The target was a uracil DNA glycosylase superfamily protein from Spirosoma. Its site combined N-terminal loops, including acidic E3 and E7, with a helical stretch from Y117 to L122. The binder was a nanobody, numbered here sequentially rather than by an antibody scheme. Every structure and binding outcome below was computed, and none was measured.

Target: MQEPFFEPWVGENYPSQAPKILVLGESHYGKPEWYTPAFTQYVVKDWALCQKGSSPFFTKIAKILLGKPYEWISLEEEHKLWNRVAFYNYVQQFVGDGPRMRPTPEMWAEAEEALDYVIAQLTPDIVIVTGKELGYHVGTFEKKYTGPAKFCYWTHPSARAFKKEDAVKAFDEAKNNYAK

Starting binder: QVQLQESGGGLVQAGGSLRLSCAASERTFGIYAMGWFRQGPGKEREFAAAISWSGATTYYADSVKGRFTISRDNDKNTVYLQMNSLKPDDTAVYYCAASNSISLSRLVKDGKADYWGQGTQVTVSS

A model of the two together, with the target as the first chain:
Amino acid sequence: MQEPFFEPWVGENYPSQAPKILVLGESHYGKPEWYTPAFTQYVVKDWALCQKGSSPFFTKIAKILLGKPYEWISLEEEHKLWNRVAFYNYVQQFVGDGPRMRPTPEMWAEAEEALDYVIAQLTPDIVIVTGKELGYHVGTFEKKYTGPAKFCYWTHPSARAFKKEDAVKAFDEAKNNYAK
Amino acid sequence: QVQLQESGGGLVQAGGSLRLSCAASERTFGIYAMGWFRQGPGKEREFAAAISWSGATTYYADSVKGRFTISRDNDKNTVYLQMNSLKPDDTAVYYCAASNSISLSRLVKDGKADYWGQGTQVTVSS
């Protein structure tokens, strides 16, 4: 198993959760001087813990996981959520300067080995997959996967096509399957 | 703050066994990869063994492979080192190490731990 280059975010309360939830994003974008194992830590602190600002990606996820998809949530509530879950981006290299650049086939293959390692180490009960192209690649992994984790597939939370109702339904189904 | 406390060191005859324990403080969050390092007289601190958070992956220095076994109990936030077939060359201060990273290779290769214990003396007499 190959370890991920970007250290996954693991909330300080993640180990005590039931279910343990891992959230997968797709890719980091950035400049070569930002390429460090700690980059995902900075992304979460800046945009999920709002040290630089808010992000619809992180806020929409937090609302759904808190059971408040249509409500305003406080910074304290969002911080508590992100301290309960793990997060990382599936692709283990910077794809380019921005989201119009797409991962290469080699990047997708590398990412699959890293996911296997992360699941083995973090033992999530539910894996939330955020994006259609990401979902295609993780779905291929899931077909070979024999462990107990339940996979929950969403459209990208920042996409126009994202519907909270669909994400809530998929998450409810994953929770029900976990509880069985 | 997380603090690591080693125990189980002492004096033992060559060929004997010891079991080291290392317990984290009552604050238990964020400890993932754990391991043992040792520093013999006049030597630099060296890697001995490491274990991933899940326990699924272990790694050993060549000098201890087959004789030492690392294990952990996450309910107690404790890592153990079972040391068998001890030799005088195993005489060292043994340090517990823990990391906020799930990366075992960073702990093993670079000795990059976020927390270190105070050490426990193991002395192997001939």

## Mutant 1: S103->T + S105->R

Both CDR3 serines hydrogen-bonded to target E3. With these mutations, the predicted grip on the target tightened greatly, giving a new running best.

T103 packed against target E3, P4 and E7 and hydrogen-bonded to E7. R105 reached the backbone of P4 and F5 and lay against F5 and P37. Spreading contacts along the target loop probably helped, though neither mutation was tested alone.

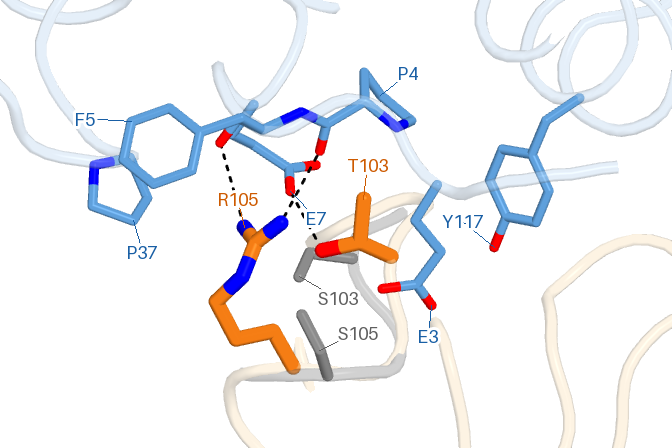
S103->T + S105->R near target E3, P4, F5, E7 and P37, with old side chains in gray overlaid on the new pose, new ones in orange and target residues in blue. Here and below, any dashes link polar atoms that lie close in one sampled model; the text goes by what most predictions agree on, which may be fewer bonds.

## Mutant 2: F29->D + L104->T

F29 in CDR1 rested on target E12, while L104 bonded to target E3 through its backbone. Relative to the running best, predicted affinity was raised, and both mutations stayed.

D29 settled against target P15. T104 kept the backbone bond and added packing and a side-chain hydrogen bond to E3. A hydroxyl suits a carboxylate, although D29 may have shared the credit.

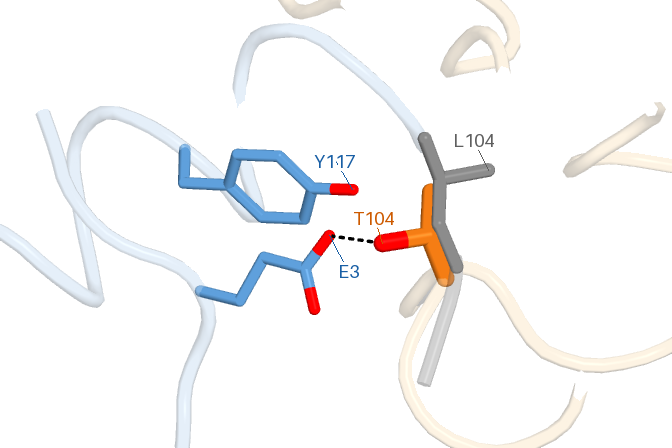
L104->T beside target E3 and Y117.

## Mutant 3: S101->N + R105->N

In CDR3, S101 grazed target E7, and R105 lay against target F5 and P37. The predicted effect of the pair was much weaker binding, so it was dropped.

No reliable complex emerged. Asparagine lacks arginine's reach and charge, a plausible cause, but the change at 101 could also have mattered.

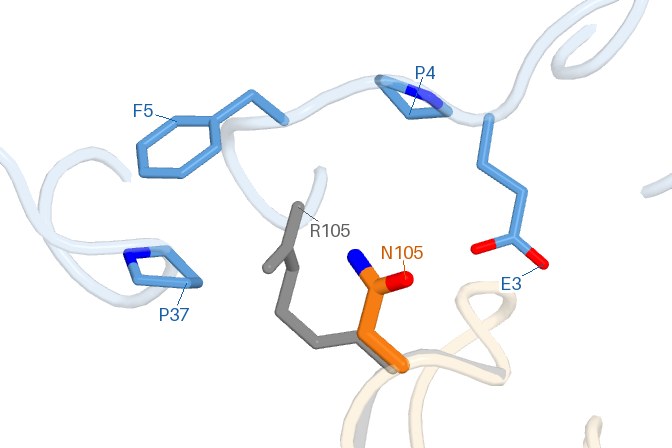
R105->N near target E3, P4, F5 and P37.

## Mutant 4: I102->K

I102 in CDR3 nestled among target P8, V118, Q121 and L122, its backbone bonded to Y117. Judged against the running best, the predicted effect was a large reduction in binding.

The mutant had no dependable placement and was discarded. Putting a charge into this mostly hydrophobic patch was probably costly.

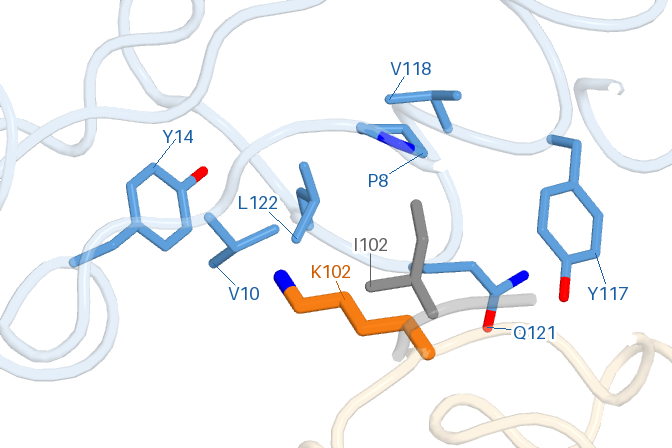
I102->K overlaid on the earlier pose, among target P8, Y117, V118, Q121 and L122.

## Mutant 5: W53->K

W53 in CDR2 leaned on target Q121 and bonded to it through the backbone. With lysine there, binding was expected to be better, and this became the running best.

K53 made the same contacts, so they did not explain the gain. The aromatic ring was apparently dispensable.

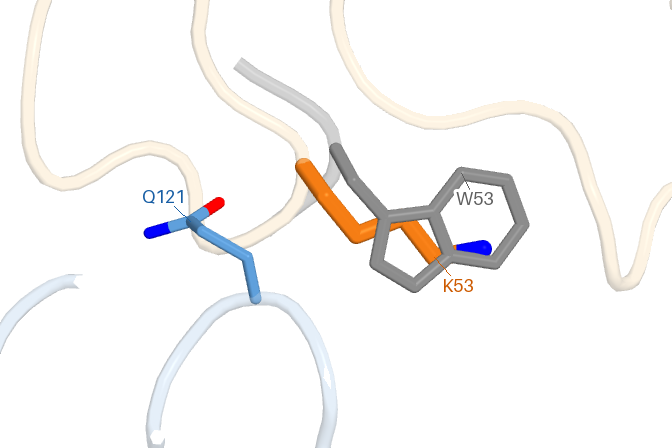
W53->K beside target Q121.

## Mutant 6: S54->G + T104->N

S54 in CDR2 touched target A120, and it bonded to Q121 through both backbone and side chain. T104 held target E3 in the same two ways. The modelled grip loosened sharply, and the pair was rejected.

G54 made no lasting contact, N104 kept only its backbone bond, and a salt bridge between binder R105 and target E7 disappeared. Removing two well-placed hydroxyls may have unsettled both sides of the interface.

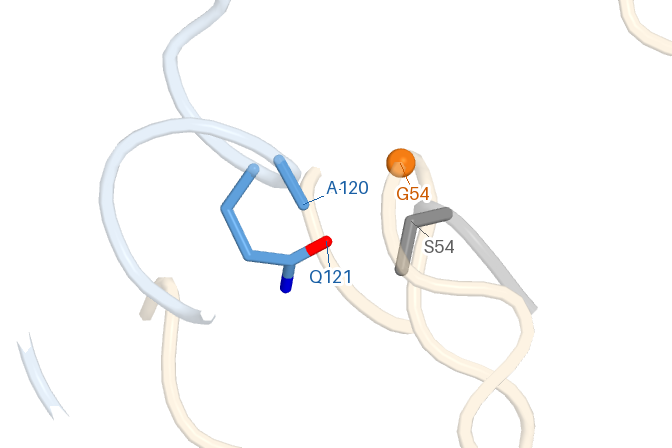
S54->G beside target A120 and Q121.

## Mutant 7: S52->G

S52 in CDR2 sat against target Y117. Predicted affinity was lowered relative to the running best, so serine stayed.

G52 left Y117 and only brushed target Q121, although binder Y59 gained contact with target E3. Lost packing or a more flexible loop could explain the decline.

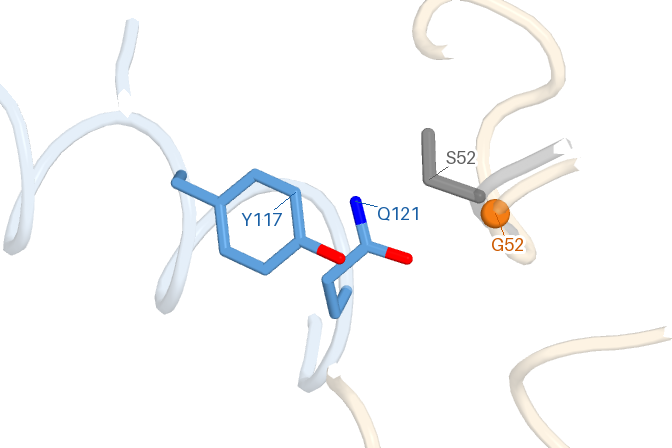
S52->G near target Y117 and Q121.

## Mutant 8: I102->T

I102 filled the patch formed by target P8, V118, Q121 and L122, with backbone bonds to E7 and Y117. The computed effect of threonine was far weaker binding, and it was not kept.

The binder's position became uncertain. Threonine branches like isoleucine but is smaller and polar, so, taken with lysine, it suggested a need for nonpolar bulk.

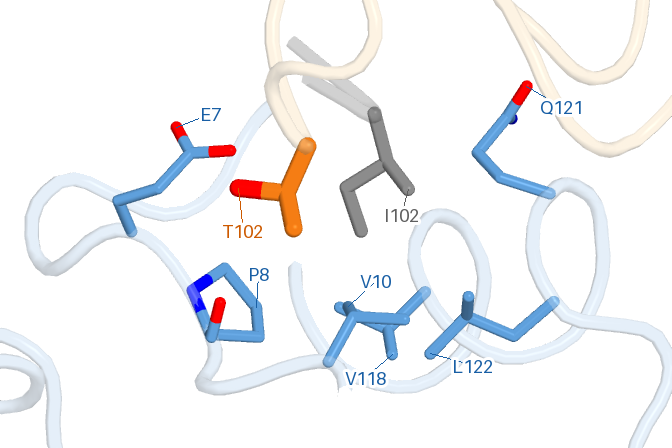
I102->T overlaid on the earlier pose, among target E7, P8, V118, Q121 and L122.

## Mutant 9: N100->R + K112->G

Neither CDR3 residue touched the target consistently. The computed effect on binding was about neutral, leaving the running best unchanged.

R100 and G112 also stayed clear of the target, which probably explained why such different side chains were tolerated.

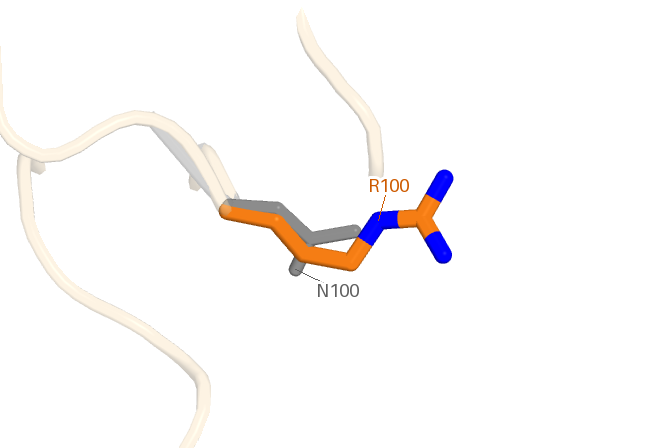
N100->R, with no target residue close enough to be drawn.

## Mutant 10: S54->L + T104->R + R105->F

S54 bonded to target Q121 and T104 to target E3. R105 bonded to the target backbone at P4 and F5, formed a salt bridge with E7 and touched P37. With all three replaced, binding was predicted to be much poorer, and none of the mutations was retained.

R104 gained a salt bridge to E3, but L54 barely reached A120 and Q121, and F105 kept only P37. Binder K53 also lost its bond to Q121. The missing polar contacts probably outweighed the new ion pair.

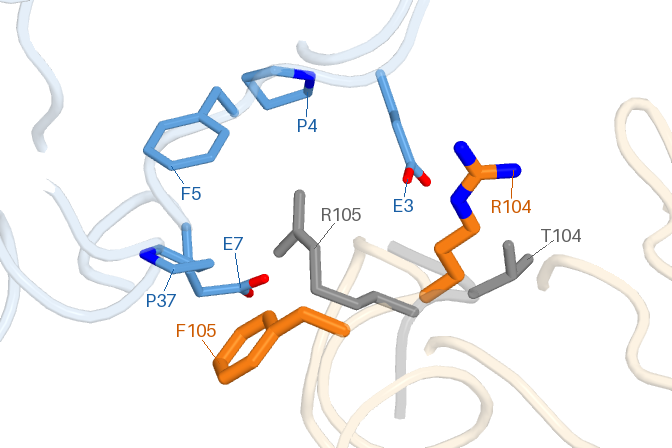
T104->R + R105->F near target E3, P4, F5, E7 and P37.

## Mutant 11: T104->R + R105->N

T104 held target E3, while R105 spanned target P4, F5, E7 and P37. The predicted grip loosened markedly, so the running best stood.

R104 again paired with E3, but N105 touched only P37. Moving the arginine by one position preserved net charge, suggesting that placement mattered more than charge alone.

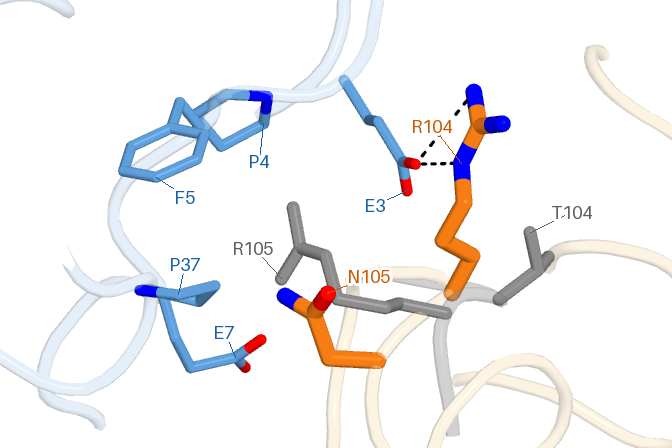
T104->R + R105->N near target E3, P4, F5, E7 and P37.

## Mutant 12: D29->L + S101->A + I102->P

D29 touched target P15, S101 hydrogen-bonded to target E7, and I102 occupied the hydrophobic patch. Predicted affinity fell far below the running best, and the set was dropped.

No trustworthy pose was found. Proline lacks a backbone NH and isoleucine's projecting side chain, making it a natural suspect, though these mutations were not separated.

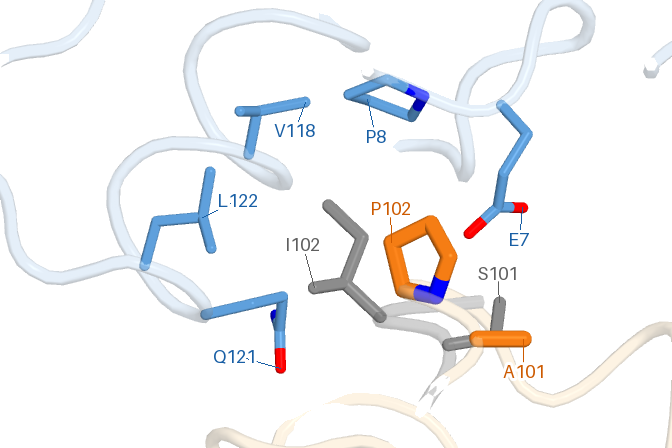
S101->A + I102->P overlaid on the earlier pose, near target E7, P8, V118, Q121 and L122.

## Mutant 13: D29->Q + A56->D + S101->L

D29 rested on target P15, A56 in CDR2 touched target M1, and S101 bonded to target E7. The predicted effect was stronger binding, and all three mutations were carried forward.

Q29 and D56 kept the same partners, while L101 traded the hydrogen bond for packing on E7. Binder Y32 gained target V10 but lost Q121, Y59 bonded to E3, and the T103 backbone bonded to E7. The benefit may have come from this wider settling rather than any one mutation.

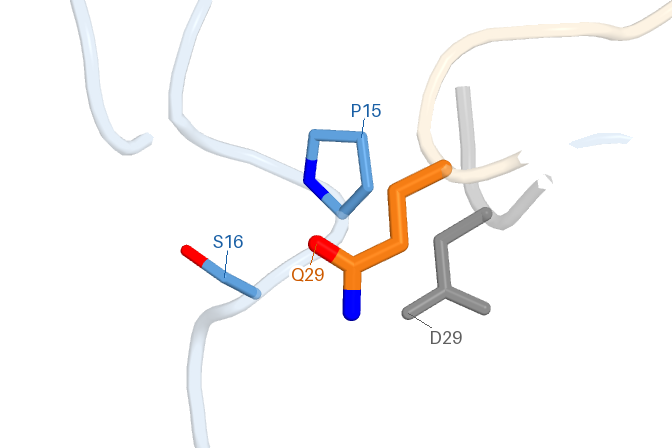
D29->Q beside target P15 and S16.

## Mutant 14: Q29->V + K53->Q + T104->V

Q29 lay against target P15, K53 held target Q121, and T104 bonded twice to target E3. Against the running best, the predicted effect was a reduction in binding, so the set was rejected.

Q53 preserved its contacts, but V29 scarcely met P15 and V104 kept only the backbone bond. Binder Y59 also lost its bond to E3. Valine has threonine's shape without the hydroxyl, whose absence plausibly contributed.

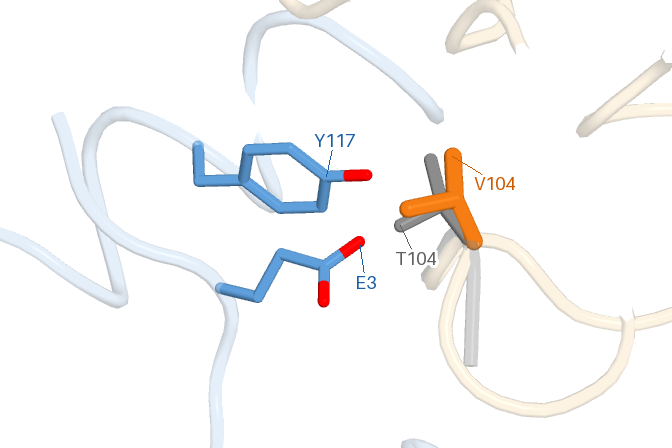
T104->V beside target E3 and Y117.

## Mutant 15: Q29->R + S54->Y

Q29 contacted target P15, and S54 fitted against target A120 and Q121. With both changed, binding was expected to be far poorer, and neither mutation was kept.

The complex could not be placed reliably. Tyrosine may have been too large to mimic serine's close bonding to the helix, although R29 could have contributed.

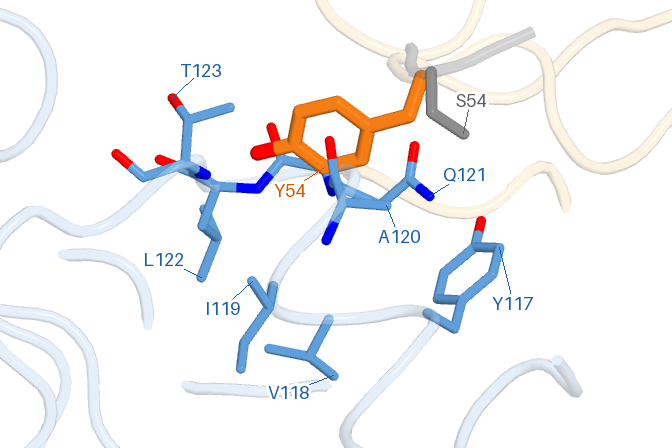
S54->Y overlaid on the earlier pose, beside target residues Y117 to T123.

## Mutant 16: S52->R + I102->T

S52 touched target Y117, and I102 sat in the patch around target V118 and L122. The modelled grip loosened greatly, and the pair was discarded.

No convincing pose remained. I102->T had done this alone, so the result said little about R52.

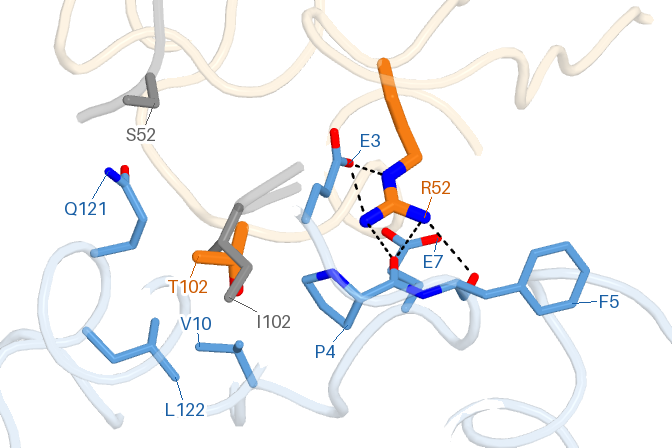
S52->R + I102->T, with target E3, P4, F5, E7, V10, Q121 and L122.

## What the target wants

The overall best was mutant 13, which had a confidently modelled interface and was predicted to bind far better than the start. It carried F29->Q + W53->K + A56->D + S101->L + S103->T + L104->T + S105->R.

Final binder: QVQLQESGGGLVQAGGSLRLSCAASERTQGIYAMGWFRQGPGKEREFAAAISKSGDTTYYADSVKGRFTISRDNDKNTVYLQMNSLKPDDTAVYYCAASNLITTRRLVKDGKADYWGQGTQVTVSS

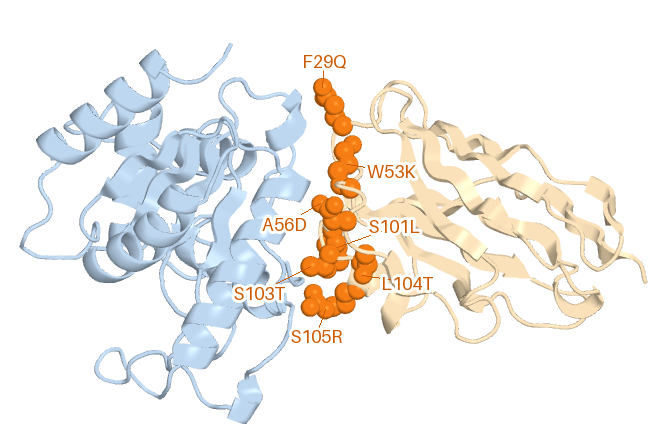
The final complex, with the target pale blue, the binder pale orange and side chains that differ from the start as orange spheres.

The predictions favored a hydrophobic anchor with precisely placed polar contacts around it. Binder I102 filled the patch at target P8, V118 and L122, with the clearest evidence coming from single mutations. Threonines at binder 103 and 104 engaged target E7 and E3, while R105 reached both E7 and the P4 and F5 backbone. In CDR2, small serines at 52 and 54 suited the target helix, and lysine was preferred to tryptophan at 53. Q29, D56 and L101 were favored only as a group.

The predictions argued against charged or small polar side chains at 102 and glycine at 52. Replacing S54, T104 or R105 also fared badly, though always alongside other mutations.